Interviewer: The target is a DUF3775 domain-containing protein from Hyphomicrobiales, possibly just one domain of it: MLTLDPGKVCRIVARARALDTGRPENFPEDRARRELLEIIRTLNEREQVELVALCWVGRRTYAPEEWEEALSEARAAHSERTAEYLAGLPLLADCLEGGLARFGQGCSGFEDGNL

The starting binder is an antibody Fv, numbered sequentially along each chain: VH: QVQLQQSGADLVRPGASVKLSCTASGFTLKKYLPHWVKQRPEQGLEWIGRIDMKYGLTKYAPKFQDKATLTADTSSNTAYLQLSSLTSEDTAVYYCGRGLLLSSWGQGTTLTVSS VL: DIVMTQSQKLMSTSVGDRVSITCKASQIVAGDIAWYQQKPGQSPKPLIYLGFNRYTGVPDRFTGSGSGTDFTLTINNVQSDDLADYFCLQALNPYATFGAGTKLELK

Modelled complex:
Amino acid sequence: MLTLDPGKVCRIVARARALDTGRPENFPEDRARRELLEIIRTLNEREQVELVALCWVGRRTYAPEEWEEALSEARAAHSERTAEYLAGLPLLADCLEGGLARFGQGCSGFEDGNL
Amino acid sequence: QVQLQQSGADLVRPGASVKLSCTASGFTLKKYLPHWVKQRPEQGLEWIGRIDMKYGLTKYAPKFQDKATLTADTSSNTAYLQLSSLTSEDTAVYYCGRGLLLSSWGQGTTLTVSS
Amino acid sequence: DIVMTQSQKLMSTSVGDRVSITCKASQIVAGDIAWYQQKPGQSPKPLIYLGFNRYTGVPDRFTGSGSGTDFTLTINNVQSDDLADYFCLQALNPYATFGAGTKLELK
Repeated sequence: MLTLDPGKVCRIVARARALDTGRPENFPEDRARRELLEIIRTLNEREQVELVALCWVGRRTYAPEEWEEALSEARAAHSERTAEYLAGLPLLADCLEGGLARFGQGCSGFEDGNL
Repeated sequence: QVQLQQSGADLVRPGASVKLSCTASGFTLKKYLPHWVKQRPEQGLEWIGRIDMKYGLTKYAPKFQDKATLTADTSSNTAYLQLSSLTSEDTAVYYCGRGLLLSSWGQGTTLTVSS
Repeated sequence: DIVMTQSQKLMSTSVGDRVSITCKASQIVAGDIAWYQQKPGQSPKPLIYLGFNRYTGVPDRFTGSGSGTDFTLTINNVQSDDLADYFCLQALNPYATFGAGTKLELK
């Protein structure tokens, strides 16, 4: 059972989306990535582990039924660099949004990026 | 401590079938799915597939779809690789590995297919 | 199918050197690069997982880096014990594939 607040996931999705698209000239890429990294670092270990497992479900490494198996592997893989791994993933936003969708959830409450 | 113990070396004739085993200790194959890998000196390492024994879900690399059958026995914490219609191309060392990350490897089983 | 290419099959080095073993994916991978060391007659030994994380017991002179399609295992201060074959692995797109390997040998 996914216990991570969907609002937290969607905030991360919005930040990751901004990195994947062109940004205004006065919005540096490394600042945006640092901000993404810092927001992920506000999550505790359990939440970061769930975020990794959610990515793996979203890209179909695991079926949604296999959530506990994904969590087990993500927990075993967890380190002080888990947030760095997540912040550096290409397609992070797609993976997280895809994972939410496989649990019947979405980021519709954040449609206009009002973060 | 985590260990994967594989069945011993086997010598078989072309056309036969063989069933290789891999028994886990220190973890359960329900949580950390067993993966199988083939190694030949000139062809390197090839991922065969994995099984989720809890749900009976299997994934195979396309090359092995019609060659390999993965099964498992939860009561003995043992995974099996069955290879059918053996040819000389099946002569190899076969490994089982722990989970998506292949974080632990069995000692390998040498299979020799000889007329 | 994602093809993992290790362009150098053999690299010669000396103790104390820094070597970089490269692995190129045929398309963008989602950061699930792993690196394995294998010596003759032995099972592969896991070194690096999820791009840059070292397994317990792996010396910090082994580092993983890269993203997208280009990945590198760097060995600083090469020791004679590091002479082995090294393989990259991408997991999960849509099935795992290995690089063909790079043999590291002493000059």

Where does it sit?

Designer: On a patch of helices and loops, where the target presents acidic E65, E66, E69 and E73 alongside aromatic W56 and Y85. All structures and outcomes here are computed predictions, with no laboratory measurement behind them.

Interviewer: Take Y to F at heavy-chain position 32, which contacts target S72, E73 and A76, plus I to V at light-chain position 33, which has no stable contact. Is this variant tighter or looser than the baseline, our starting design?

Designer: Far looser, in prediction, with no reliable placement. Neither mutation can be singled out.

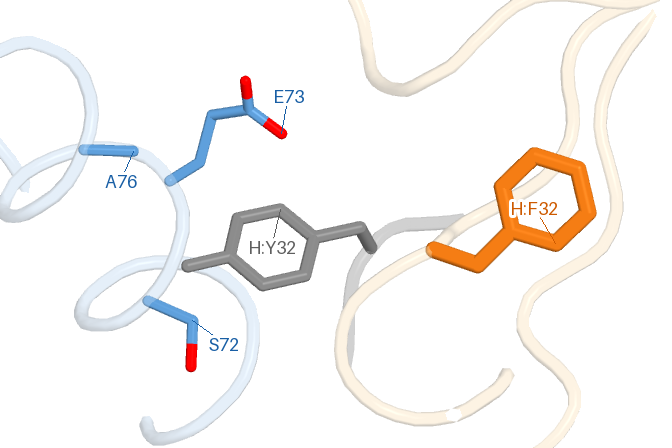
Heavy-chain Y to W's counterpart is not shown; this overlay shows Y to F at heavy-chain 32, old side chain gray, new orange, and target S72, E73 and A76 blue. Dashes in these pictures mark polar contacts in a single prediction; the text follows the consensus of the predictions, so the two can differ.

Interviewer: Heavy-chain L33 grazes target Y62, E66 and E69, and heavy-chain R50 forms a salt bridge with E66. Would changing both to F hurt binding?

Designer: Yes, it's predicted to hurt badly, leaving the docking uncertain. Losing the charge pair may contribute.

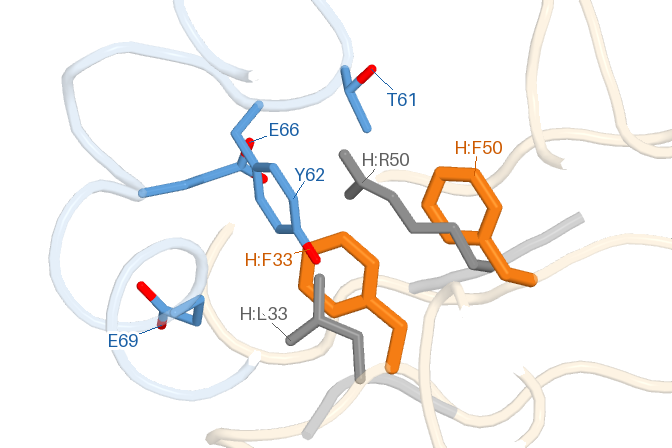
Heavy-chain L to F at 33 and R to F at 50, near target Y62, E66 and E69.

Interviewer: Heavy-chain L57 rests against target E66. How would L to N fare?

Designer: Likely far worse than the baseline. No dependable complex emerges, perhaps because polar asparagine cannot replace leucine's packing.

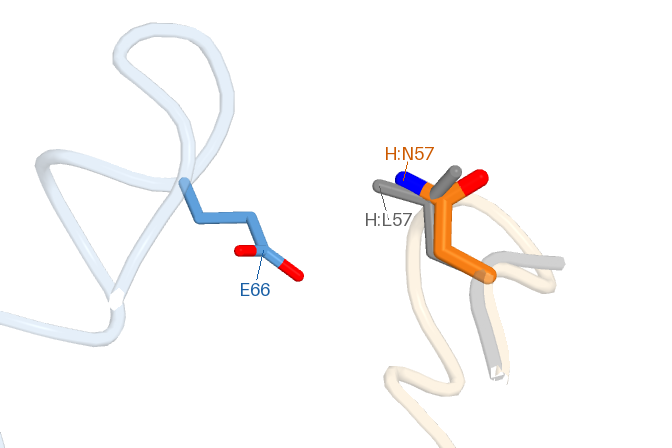
Heavy-chain L to N at 57, overlaid beside target E66.

Interviewer: Light-chain F52 lies against target R81, E84 and Y85. What does F to H do to affinity?

Designer: It sharply reduces predicted affinity, and the placement becomes unreliable. This patch may need the larger, more hydrophobic ring.

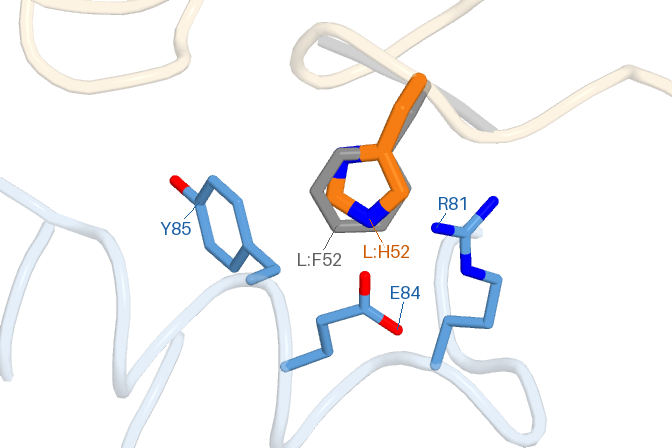
Light-chain F to H at 52, overlaid beside target R81, E84 and Y85.

Interviewer: Heavy-chain R98 has no consistent target contact. Does R to K make the binder less effective?

Designer: Yes, predicted binding is far weaker, with no trustworthy docking. The contacts don't explain it, though arginine might support the loop's shape.

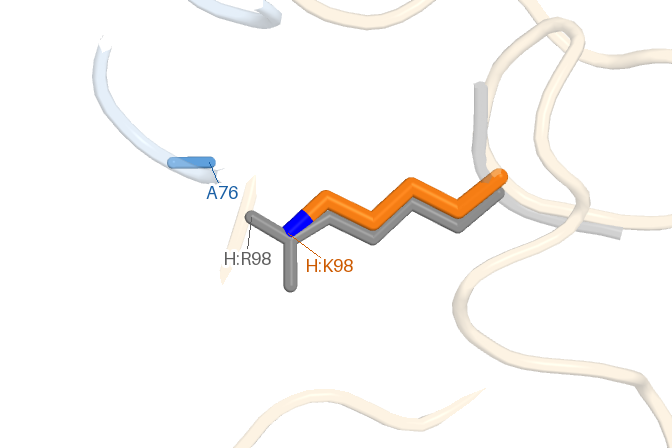
Heavy-chain R to K at 98, overlaid near target A76.

Interviewer: Is L to F alone at heavy-chain position 33, which skims target Y62, E66 and E69, tighter or looser?

Designer: Much looser, as modelled. The ring meets target E69, but heavy-chain L101 loses its packing against target E73, so the bulk may disturb the neighbouring fit in this baseline.

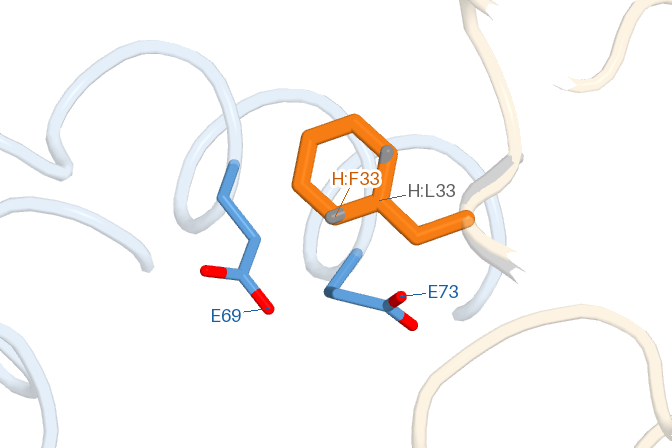
Heavy-chain L to F at 33, overlaid near target E69 and E73.

Interviewer: Heavy-chain Y55 touches target E65 and E66 and hydrogen-bonds to the E65 backbone. Would Y to H hurt?

Designer: No, it's predicted to help, and this becomes the baseline. Histidine keeps the same contacts, so they don't explain the gain. A smaller polar ring may suit these glutamates better.

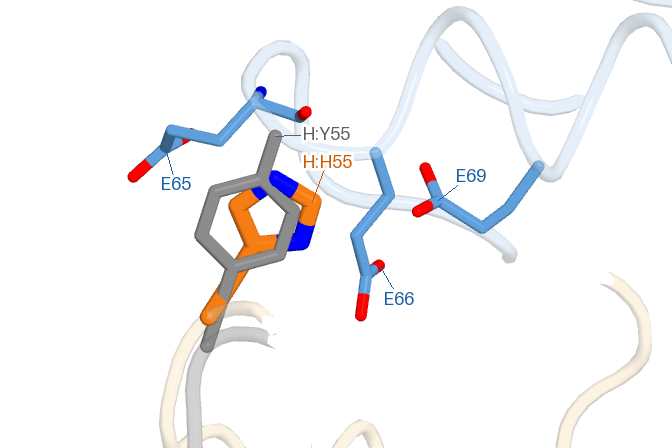
Heavy-chain Y to H at 55, with target E65, E66 and E69.

Interviewer: How would the binder fare with L to F at light-chain position 92, which touches target T61?

Designer: Likely much worse, without a convincing bound arrangement. The ring may be awkward to accommodate in this particular design.

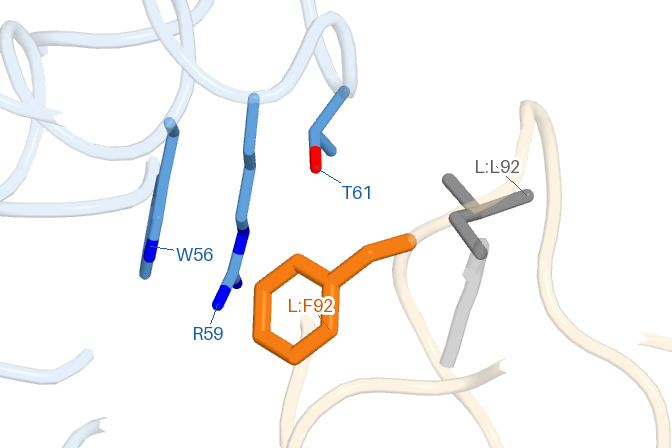
Light-chain L to F at 92, with target W56, R59 and T61.

Interviewer: Light-chain N53 hydrogen-bonds to target S79. What does N to D do to affinity?

Designer: Computed affinity falls steeply. Aspartate keeps that bond and adds a salt bridge to target R81, while heavy-chain K31 loses contact with target S72. Stripping water from the new charge may cost more than the bridge returns.

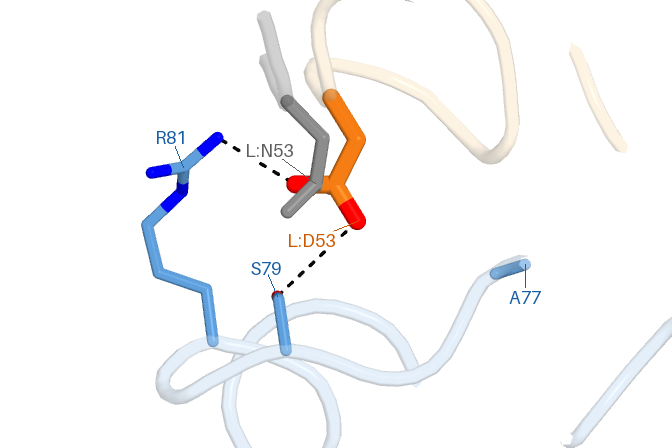
Light-chain N to D at 53, with target S79 and R81.

Interviewer: Heavy-chain K31 touches target S72. Heavy-chain Y32 now hydrogen-bonds to that serine's backbone, besides contacting target S72, E73 and A76. Do K to L at position 31 and Y to H at position 32 make the binder less effective?

Designer: No, more effective in prediction, and both join the baseline. Leucine meets target E68, and histidine hydrogen-bonds to target S72 and E73. The target's backbone also gains hydrogen bonds, at T61 from heavy-chain R50 and K59, and at R59 from light-chain N93. That suggests better seating overall, though neither mutation earns separate credit.

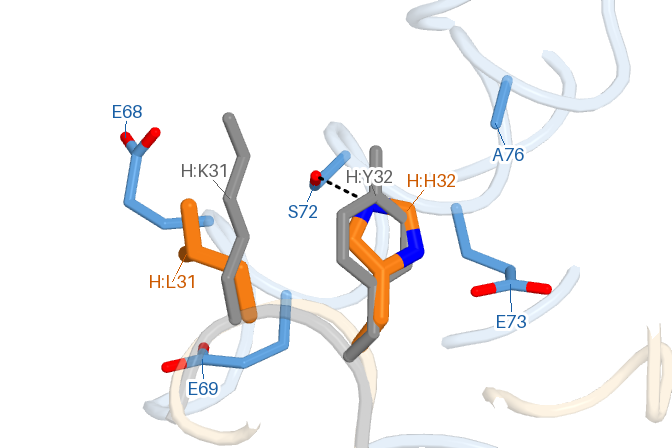
Heavy-chain K to L at 31 and Y to H at 32, with target E68, S72 and E73.

Interviewer: Heavy-chain D52 touches target E66 and sits near E69, both negative like itself. Light-chain L92 now contacts target R59. Is D to S at 52 with L to F at 92 tighter or looser?

Designer: Neither; predicted affinity about matches the baseline, which stays. Serine hydrogen-bonds to target E66, and phenylalanine stays against R59. Target E69 gains contacts with heavy-chain L33 and H55 but loses its bridge to heavy-chain K54. Relieved repulsion may offset costs elsewhere.

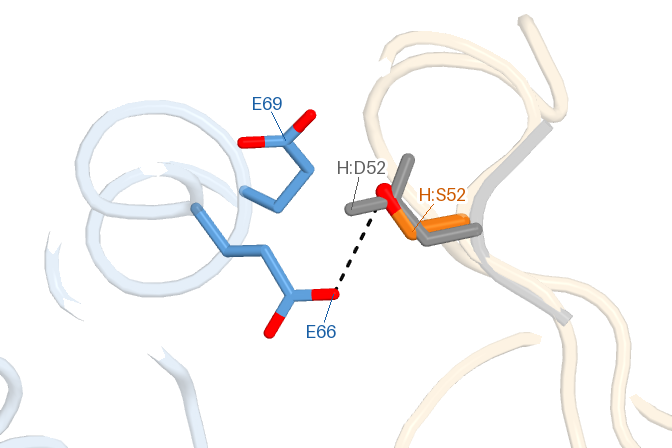
Heavy-chain D to S at 52, with target E66 and E69.

Interviewer: Heavy-chain H32 hydrogen-bonds to target S72 and E73, while light-chain L92 meets target R59. Would changing both to F hurt?

Designer: Yes, severely in prediction, with no settled placement. Phenylalanine cannot make histidine's hydrogen bonds, a plausible cause, although the light-chain mutation may contribute.

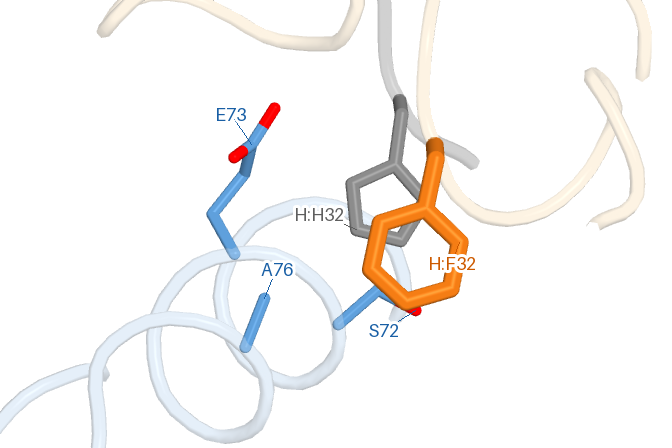
Heavy-chain H to F at 32, with target S72, E73 and A76.

Interviewer: How would L to F fare at both heavy-chain position 33, skimming target Y62, E66 and E69, and light-chain position 92, against target R59?

Designer: Likely on par, so neither is kept. The heavy-chain ring settles against those same residues and the light-chain ring retains R59, but light-chain N93 loses some packing. Each mutation alone does far worse in an earlier baseline, so context appears to matter.

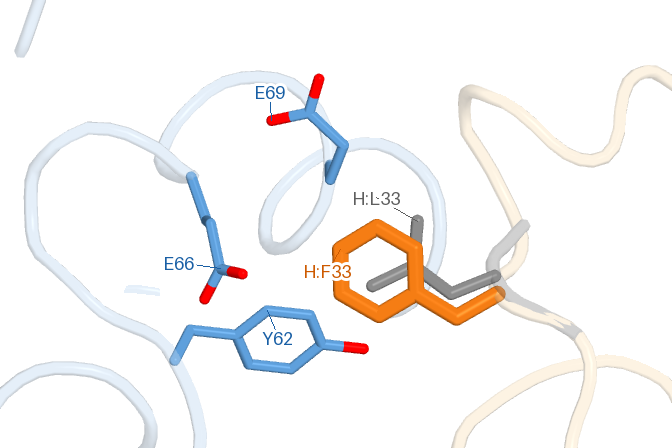
Heavy-chain L to F at 33, with target Y62, E66 and E69.

Interviewer: Heavy-chain K30 only brushes target E69. What does K to T do to affinity?

Designer: It leaves predicted affinity about the same and isn't kept. Threonine is equally peripheral, which may explain the tolerance, although heavy-chain K54 loses its salt bridge.

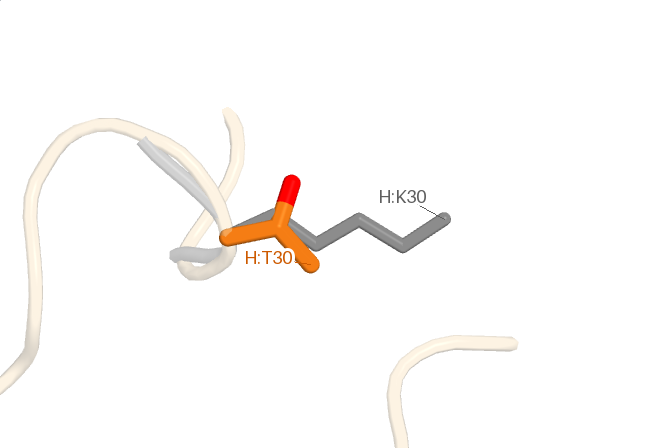
Heavy-chain K to T at position 30.

Interviewer: Heavy-chain G99 just reaches target E73. Does G to M make the binder less effective?

Designer: Yes, less effective, as computed. Methionine hardly engages E73, and heavy-chain L100 loses its packing there, while light-chain N93 loses its backbone bond to target R59. A side chain here may crowd the loop.

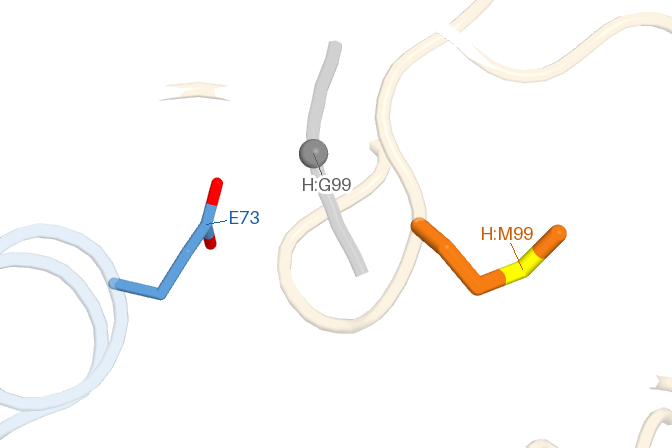
Heavy-chain G to M at 99, with target E73.

Interviewer: Heavy-chain L101 lies against target E73 and A77, its backbone bonding to E73. Light-chain A30 grazes target R59, L89 and P90. Is L to E at 101 with A to P at 30 tighter or looser?

Designer: Far looser is the prediction, with no credible docking. Glutamate may repel target E73, or proline may distort its loop.

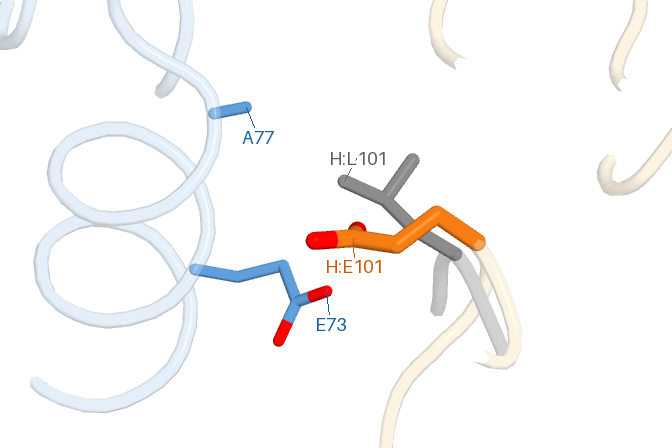
Heavy-chain L to E at 101, overlaid beside target E73 and A77.

Interviewer: Heavy-chain K54 forms a salt bridge with target E69. Would K to R hurt?

Designer: No, likely no real effect, so lysine stays. Arginine preserves the charge and the bridge, which probably suffices, though heavy-chain H32 loses its bond to target S72.

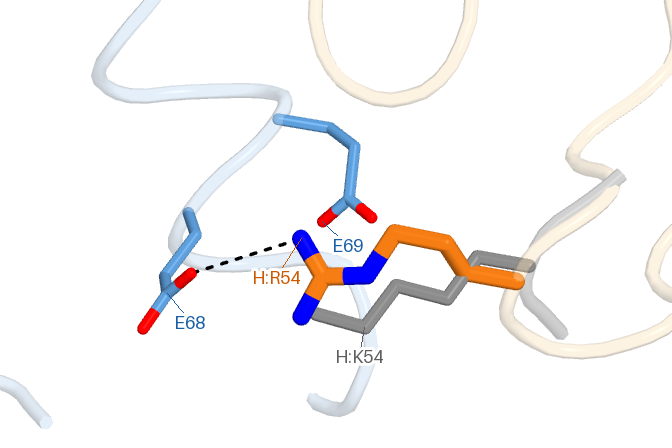
Heavy-chain K to R at 54, with target E68 and E69.

Interviewer: Heavy-chain L31 contacts target E68, and heavy-chain G99 brushes target E73. How would L to S at 31 with G to Y at 99 fare?

Designer: Likely far worse. Serine holds no lasting contact, tyrosine reaches target T61 and Y62, the binder shifts, and heavy-chain H32 loses its hydrogen bonds. Crowding at 99 would fit the methionine result, but either mutation could contribute.

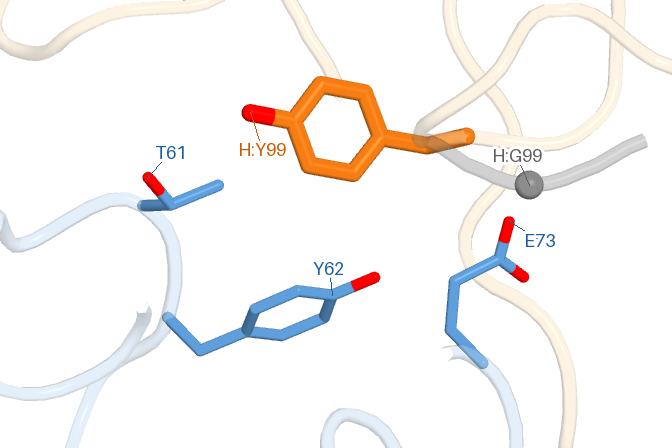
Heavy-chain G to Y at 99, with target T61, Y62 and E73.

Interviewer: Which design comes out best?

Designer: The one with heavy-chain K to L at 31, Y to H at 32 and Y to H at 55, predicted to bind far better than the start: VH: QVQLQQSGADLVRPGASVKLSCTASGFTLKLHLPHWVKQRPEQGLEWIGRIDMKHGLTKYAPKFQDKATLTADTSSNTAYLQLSSLTSEDTAVYYCGRGLLLSSWGQGTTLTVSS VL: DIVMTQSQKLMSTSVGDRVSITCKASQIVAGDIAWYQQKPGQSPKPLIYLGFNRYTGVPDRFTGSGSGTDFTLTINNVQSDDLADYFCLQALNPYATFGAGTKLELK

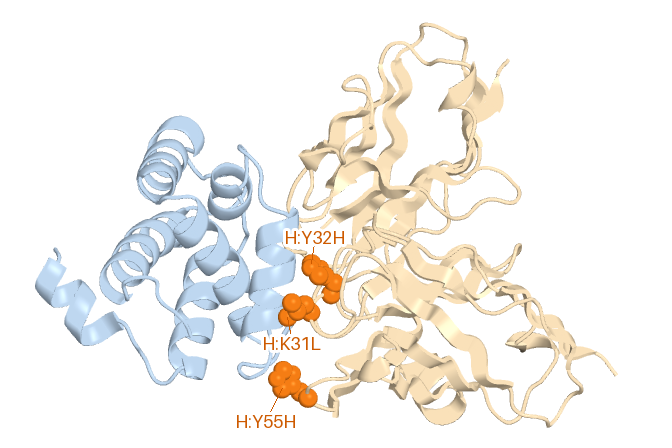
The final complex, with the target pale blue, the binder pale orange and mutated side chains as orange spheres.

Interviewer: So what does this target want?

Designer: Along its acidic face, the predictions favor compact hydrogen-bonding rings at heavy-chain 32 and 55, the former alongside leucine at 31, and positive charges at heavy-chain 50 and 54, although the bridge from 54 seems dispensable. They favor hydrophobic packing from heavy-chain L57, L100 and L101 and light-chain L50 and F52, plus neutral light-chain N53 beside target S79.

They disfavor bulk at heavy-chain 99, lysine at heavy-chain 98 and polar replacements at heavy-chain 57 or light-chain 52. Phenylalanine at heavy-chain 32 and glutamate at heavy-chain 101 also look risky, though both appear only with another mutation.